The target is a thioesterase domain-containing protein: MSDEISAETINLFVAGCFPELGSRCIDIGEEFAVAEYDLTDVARRPGGYISGPDQFRLADGALWFLALSATRQLQEMTVTSELSIRYLRPALGEKLFARAKLDSISRRSVVGSVSLWCDSEEKKVSVAQGTYSLPLA

The starting binder is a nanobody, numbered sequentially along its chain: ELQLVESGGGLVQAGGSLTVSCAASGRTSRISAMGWSRQAPGKERELVAVILKSGSTYYADTVKGRFTISRDNAKNTLYLQMNSLKPEDTAMYYCAAGLEDEPTKTYWGQGTQVTVSG

This is the structural model for those sequences.
Amino acid sequence: MSDEISAETINLFVAGCFPELGSRCIDIGEEFAVAEYDLTDVARRPGGYISGPDQFRLADGALWFLALSATRQLQEMTVTSELSIRYLRPALGEKLFARAKLDSISRRSVVGSVSLWCDSEEKKVSVAQGTYSLPLA
Amino acid sequence: ELQLVESGGGLVQAGGSLTVSCAASGRTSRISAMGWSRQAPGKERELVAVILKSGSTYYADTVKGRFTISRDNAKNTLYLQMNSLKPEDTAMYYCAAGLEDEPTKTYWGQGTQVTVSG
């Protein structure tokens, strides 16, 4: 498709409008986005585990990147109308990743499913699903 | 390896115009997108405008219709033409760029001050 929206353009956009997000886009396509969470200064639970709230934040960020990619529009204020997460395994690792996959898109919303992992994408630590509301053009 | 240097800032009266520039050097052939952000004293940095490799542009609502971003690829220079300036536009203006092969890294300049009086 177009080279207008890419992982690097999303990251430049996020750095300009939401530098506190803590998530970075590492890949996108028409129906997916992959994100990485910055764990540098994140407090860990006993045993070194990544907290549920941090996993939730990454899932939200990945869904946002998916919405930007799927709509091919850079928009500062999209609103999560629903996001639910299920924690499957304790999250232990030096990296945390998420893949958001497009389930449905309309003029008003993007629905996506998110898988999160530390070491291997096949060993998911959590899964999520959510809806991003799109502003009226 | 990519360096960005802003220039052209200064003092201007409300209603006036000013152009700021950003010269890029180093690995400029890999630049996928460039943009301007600004930060006023005591406030968070905010996005002003982005220009993609294709030439497509995006503007924050607060500057839409007044500011124009453009890029001269031959000179590796990014511009921001600011018209109808308001005191609220007073800020340090920063140039930013993303590289195709480093998608998670944003390069920043050191900024150029724009002050709008009146």

All structures and effects on binding described here were computed rather than measured.

## Variant 1: position 106

The first swap was T to V at position 106 in CDR3, where the threonine only grazed the target's helical residues N11, L12 and A15. Predicted affinity was much higher, and this variant became the template for further swaps. V106 packed against N11 and A15. Valine has a methyl in place of threonine's hydroxyl, so it probably gave the helix a more hydrophobic partner of nearly the same shape.

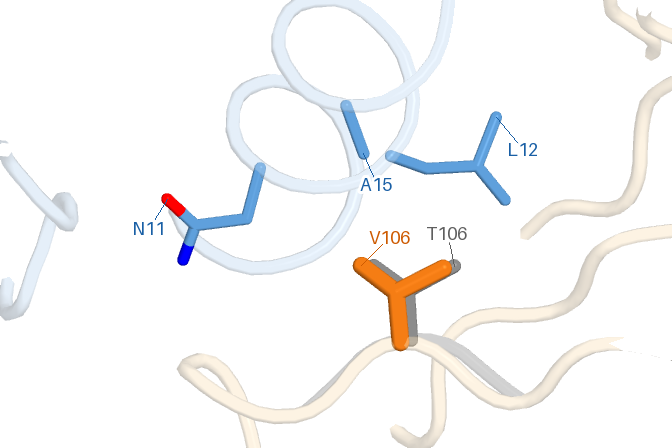
T (gray) to V (orange) at position 106, with target residues N11, L12 and A15 in blue. Dashes in these pictures mark polar contacts in a single prediction; the text follows the consensus of the predictions, so the two can differ.

## Variant 2: position 58

In CDR2, Y58 lay against target F13 and L74 and hydrogen-bonded to E76. Swapping Y to M at position 58 was strongly disfavored by the calculation. No reliable binding pose emerged, but methionine lacks both the flat ring and the hydroxyl, which may explain the drop.

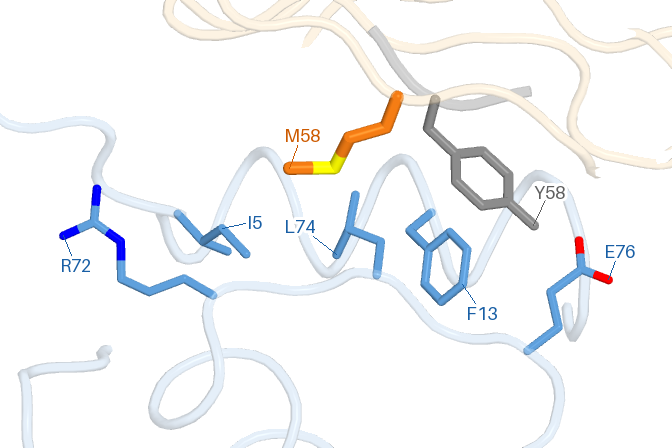
Y to M at position 58, near target F13, L74 and E76.

## Variant 3: position 106

V to I at position 106 lengthened the side chain resting on target N11 and A15. Predicted affinity fell sharply, so valine stayed. The binder could not be placed with confidence; possibly the space against the helix was too tight for even one extra carbon.

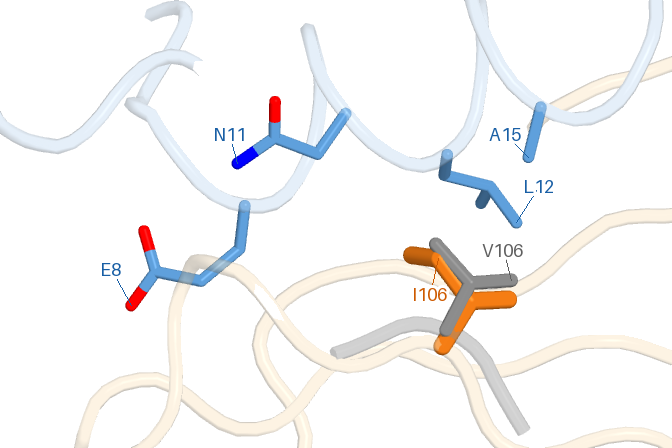
V to I at position 106, beside target E8, N11, L12 and A15.

## Variant 4: position 54

S to K at position 54 replaced a CDR2 serine that hydrogen-bonded to target E4. The calculation favored the swap, and it joined the template. K54 packed against target D3 and bonded to it through the backbone. The binder's L52 also gained contact with D3, as did G55 and S56 through backbone hydrogen bonds. A positive charge suits this acidic N-terminal stretch, though the benefit may have come from the whole loop settling around D3.

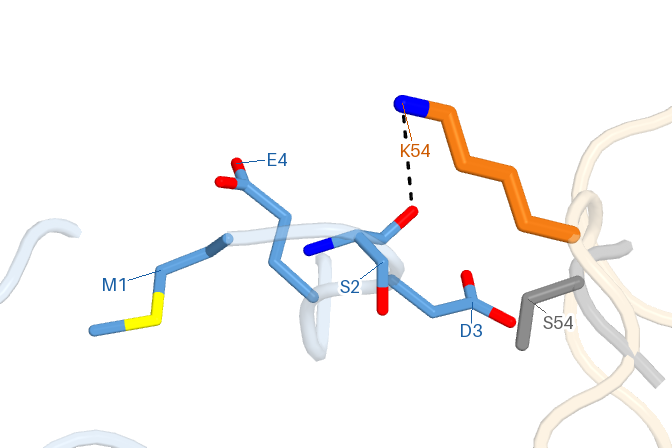
S to K at position 54, with target M1, S2, D3 and E4.

## Variant 5: position 103

P103 in CDR3 sat against target A7 and E8, with its backbone hydrogen-bonded to N11. With P to N at position 103, predicted affinity was lower. Asparagine kept those contacts and added a hydrogen bond to the backbone of target I26, so the contacts did not explain the result. Proline's rigidity may have helped hold the loop in shape.

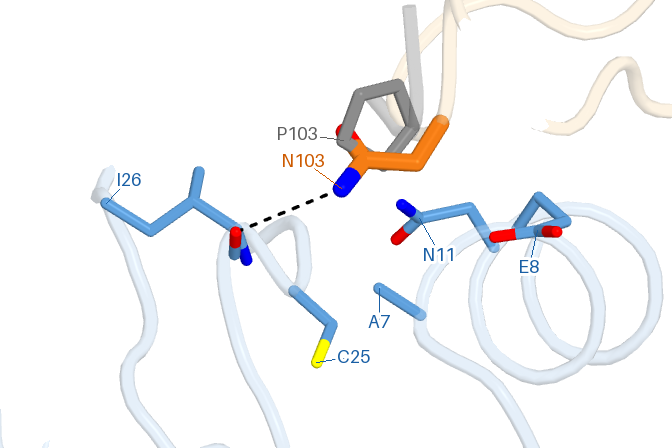
P to N at position 103, near target A7, E8, N11 and I26.

## Variant 6: position 32

S to M at position 32 replaced a CDR1 serine that both touched and hydrogen-bonded to target E8. The swap was expected to reduce affinity greatly. Methionine still touched E8 but made no hydrogen bond, and the binder's P103 lost contact with target A7. A long nonpolar chain was probably a poor substitute for a small hydroxyl beside a carboxylate.

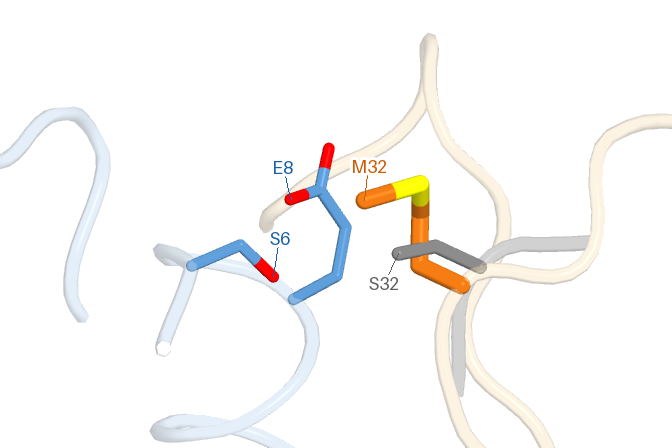
S to M at position 32, with target S6 and E8.

## Variant 7: position 104

T104 in CDR3 leaned on R24 and I26 in a target strand. The calculation disfavored T to Y at position 104. Tyrosine retained R24 but lost I26, suggesting that the compact, branched threonine fitted this surface better than a large ring.

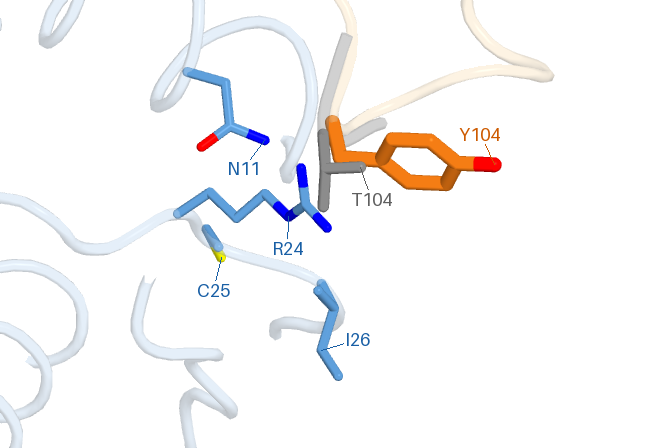
T to Y at position 104, alongside target N11, R24, C25 and I26.

## Variant 8: position 50

V to Y at position 50 changed a CDR2 residue nestled against target L12 and L74. Predicted affinity was far lower, and the model gave no dependable pose. Valine suits a pair of leucines, and tyrosine was likely too bulky for the same space.

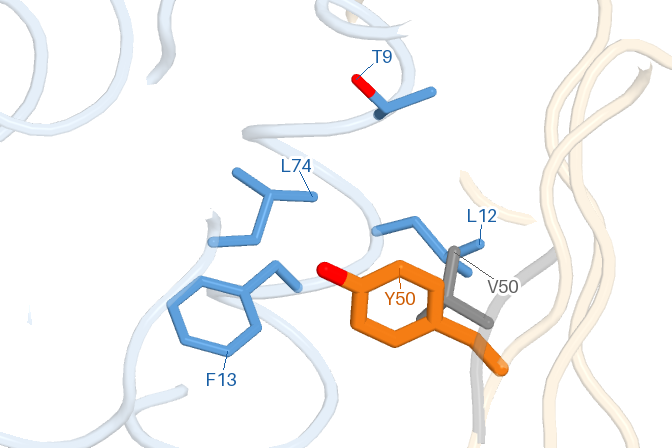
V to Y at position 50, with target T9, L12, F13 and L74.

## Variant 9: position 50

The same valine, in contact with target L12 and L74, was next swapped from V to R at position 50. This was heavily disfavored by the calculation, leaving V50 in the template. The pose was again uncertain. Arginine presumably shared tyrosine's size problem while also bringing a charge into a hydrophobic patch.

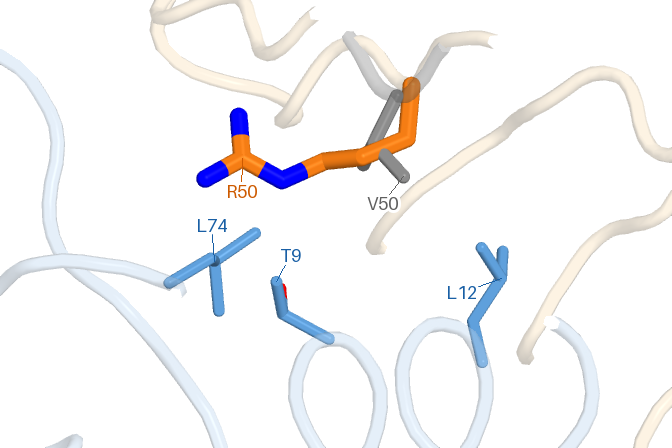
V to R at position 50, overlaid on the template's pose, with target T9, L12 and L74.

## Variant 10: position 32

S to K at position 32 put a positive charge where serine hydrogen-bonded to target E8. The swap was expected to reduce affinity. Lysine lay against target S6 and E8 without a hydrogen bond or salt bridge. Having an opposite charge nearby apparently did not make up for serine's short, direct bond.

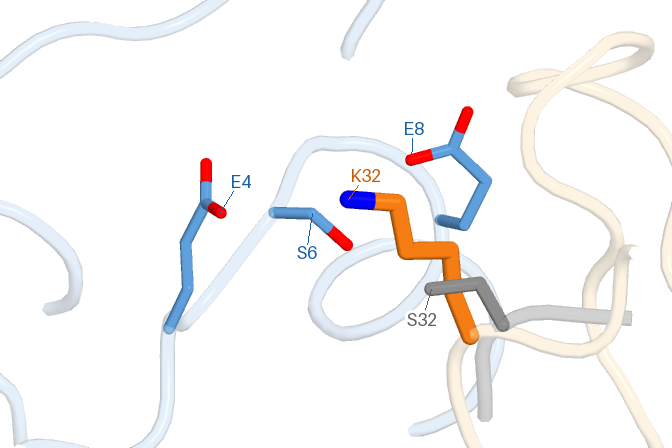
S to K at position 32, near target E4, S6 and E8.

## Variant 11: position 52

L52 in CDR2 rested on target D3 and T9. After the swap of L to Y at position 52, predicted affinity dropped steeply. There was no trustworthy pose to inspect, but the longer, rigid ring may not have fitted between the target's N-terminal loop and helix.

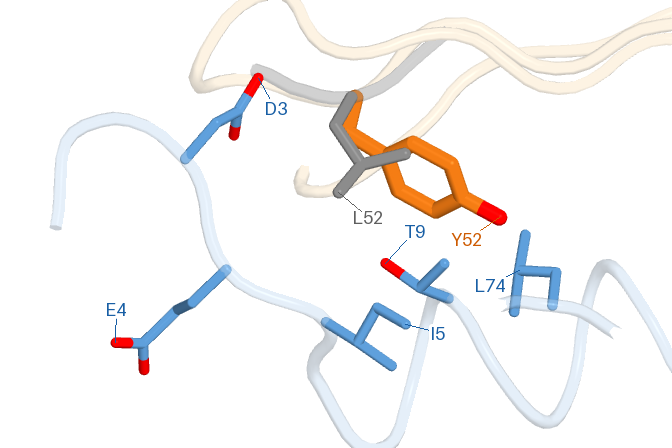
L to Y at position 52, overlaid on the template's pose, with target D3, E4, I5 and T9.

## Variant 12: position 52

L to N at position 52 placed a polar side chain of similar size where leucine met target D3 and T9. The calculation strongly disfavored it. The binder adopted a different pose, in which N52 only brushed target G16. Together with the tyrosine result, this suggested that both leucine's shape and its hydrophobicity mattered.

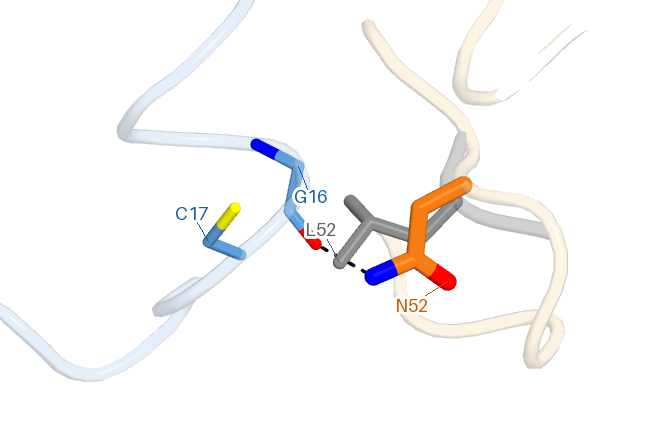
L to N at position 52, with the template overlaid on the variant's pose near target G16 and C17.

## Variant 13: position 32

S to R at position 32 exchanged the hydroxyl bonded to target E8 for a long chain ending in a guanidinium group. Predicted affinity was lower, and serine was kept. Like lysine, arginine touched target S6 and E8 without the hydrogen bond. Methionine had lost that bond too, and the positive charges may have softened the penalty by comparison.

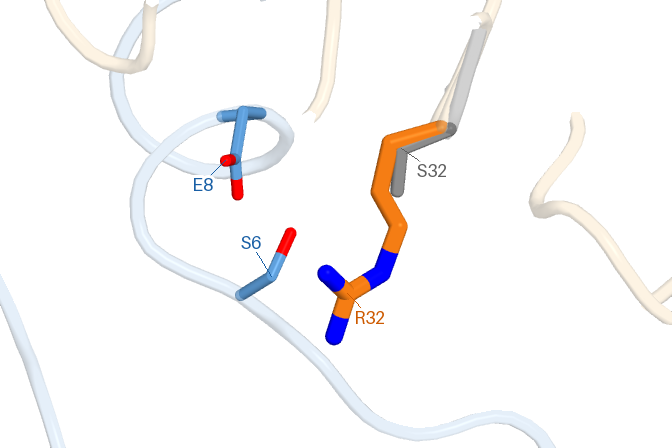
S to R at position 32, beside target S6 and E8.

## Variant 14: position 33

A33 in CDR1 made only faint contact with target T9 and L12. Swapping A to V at position 33 was expected to enhance affinity, and it was carried forward. Valine packed against target E8, T9 and L12, while the binder's S56 gained a hydrogen bond to the backbone of target D3. The added methyl groups probably filled a gap along the helix.

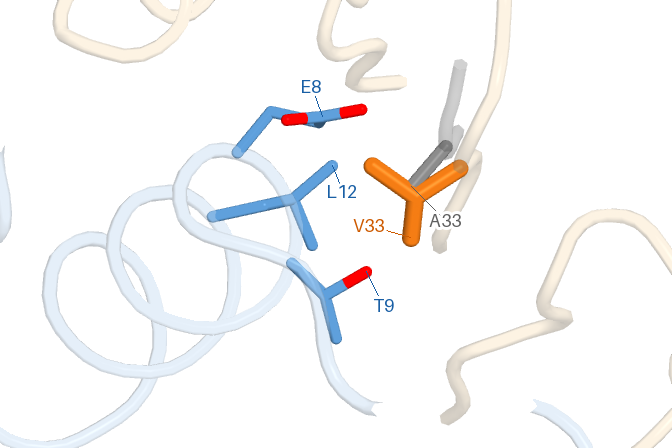
A to V at position 33, with target E8, T9 and L12.

## Variant 15: position 33

V to W at position 33 further enlarged the side chain facing target E8, T9 and L12. Predicted affinity was much lower than with valine, and the binding pose could not be assigned reliably. A gap that accommodated valine was likely far too small for an indole ring.

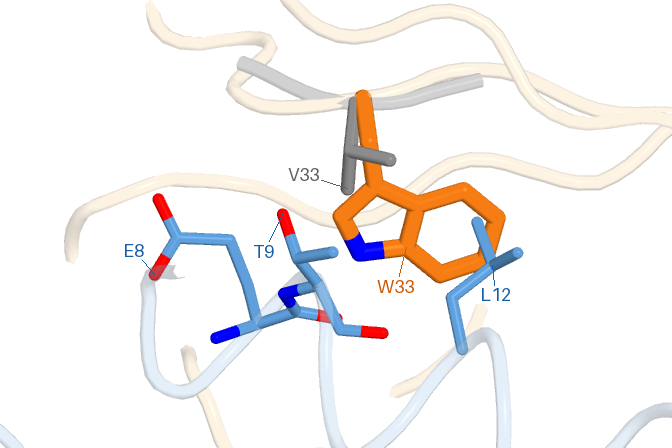
V to W at position 33, overlaid on the template's pose, with target E8, T9 and L12.

## Variant 16: position 58

Y to D at position 58 replaced the tyrosine that covered target F13, L74 and E76 and hydrogen-bonded to E76. The swap was disfavored by the calculation. Aspartate scarcely reached L74. The binder's L47 also lost target C17, and its V50 lost target L12 and L74. As with methionine, removing the ring seemed costly, and a negative charge near E76 may have contributed here.

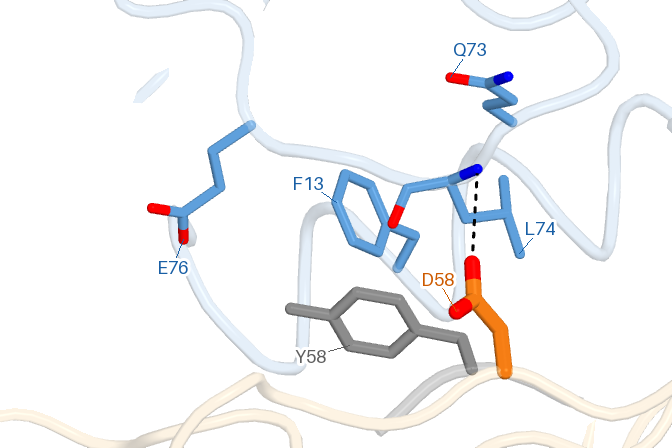
Y to D at position 58, near target F13, L74 and E76.

## Variant 17: position 54

K54 touched target D3 and bonded to it through the backbone. K to R at position 54 left predicted affinity about the same, so the template kept lysine. Arginine preserved those interactions and also reached target M1. Elsewhere, the binder's T104 gained contact with target I26, while its S56 lost the bond to D3's backbone. These changes may have offset each other, with either long, basic side chain serving similarly.

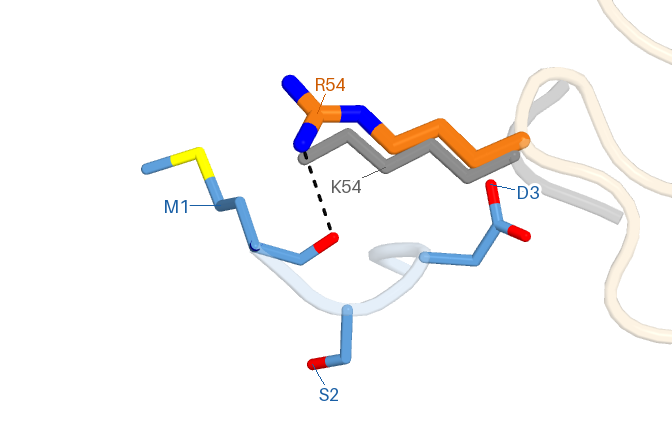
K to R at position 54, with target M1, S2 and D3.

## Variant 18: position 53

K to H at position 53 altered a CDR2 residue whose backbone hydrogen-bonded to target D3. The calculation showed no clear preference, and lysine remained. Histidine only skimmed D3, suggesting that neither this particular bond nor the lysine side chain was decisive.

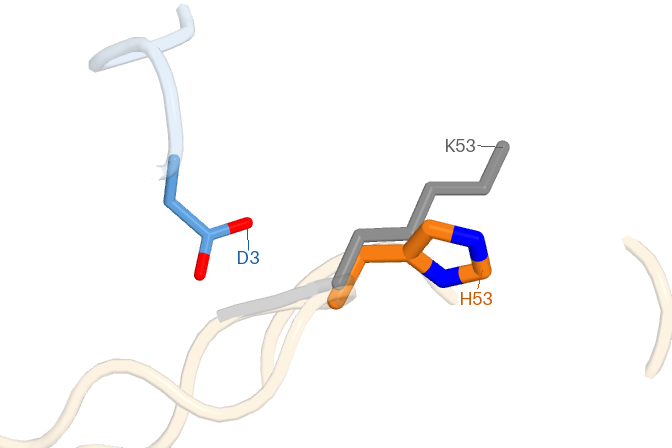
K to H at position 53, beside target D3.

## What the predictions favored

The best design combined T to V at position 106, S to K at position 54 and A to V at position 33, and its predicted affinity was far higher than that of the starting binder. Its sequence was: ELQLVESGGGLVQAGGSLTVSCAASGRTSRISVMGWSRQAPGKERELVAVILKKGSTYYADTVKGRFTISRDNAKNTLYLQMNSLKPEDTAMYYCAAGLEDEPTKVYWGQGTQVTVSG

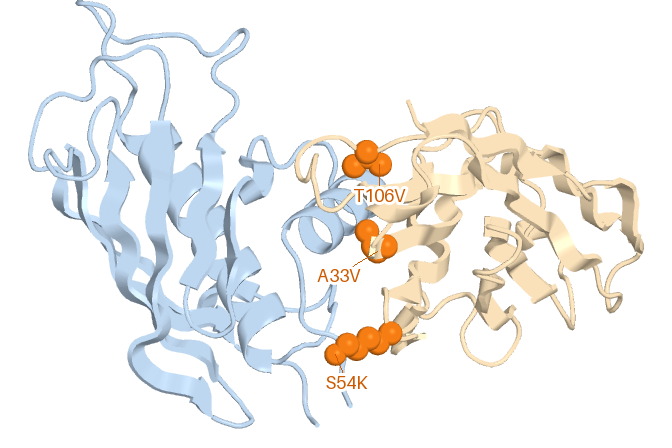
The final complex, with the target in pale blue, the binder in pale orange and side chains that differ from the start as orange spheres.

In the confidently modelled final interface, the binder lay along the target's helical stretch from A7 to C17. Here the predictions favored modest hydrophobic side chains: valine at binder positions 33, 50 and 106, and leucine at 52. Size appeared critical, since every replacement larger than these was strongly disfavored. Framework residues L47 and W108 also contacted this stretch but were not varied.

Around that core, the predictions favored a small hydrogen-bonding serine at binder position 32 for target E8, and tyrosine at 58 for target F13, L74 and E76. In CDR3, proline at 103 and threonine at 104 were each preferred to the one alternative tried. CDR2 held target D3 largely through its backbone, with lysine or arginine suiting position 54 and lysine or histidine tolerated at 53.

The changes to avoid, by these predictions, were extra bulk in the closely packed core, polar or charged residues in place of its hydrophobic ones, long side chains at position 32 and loss of the tyrosine at position 58.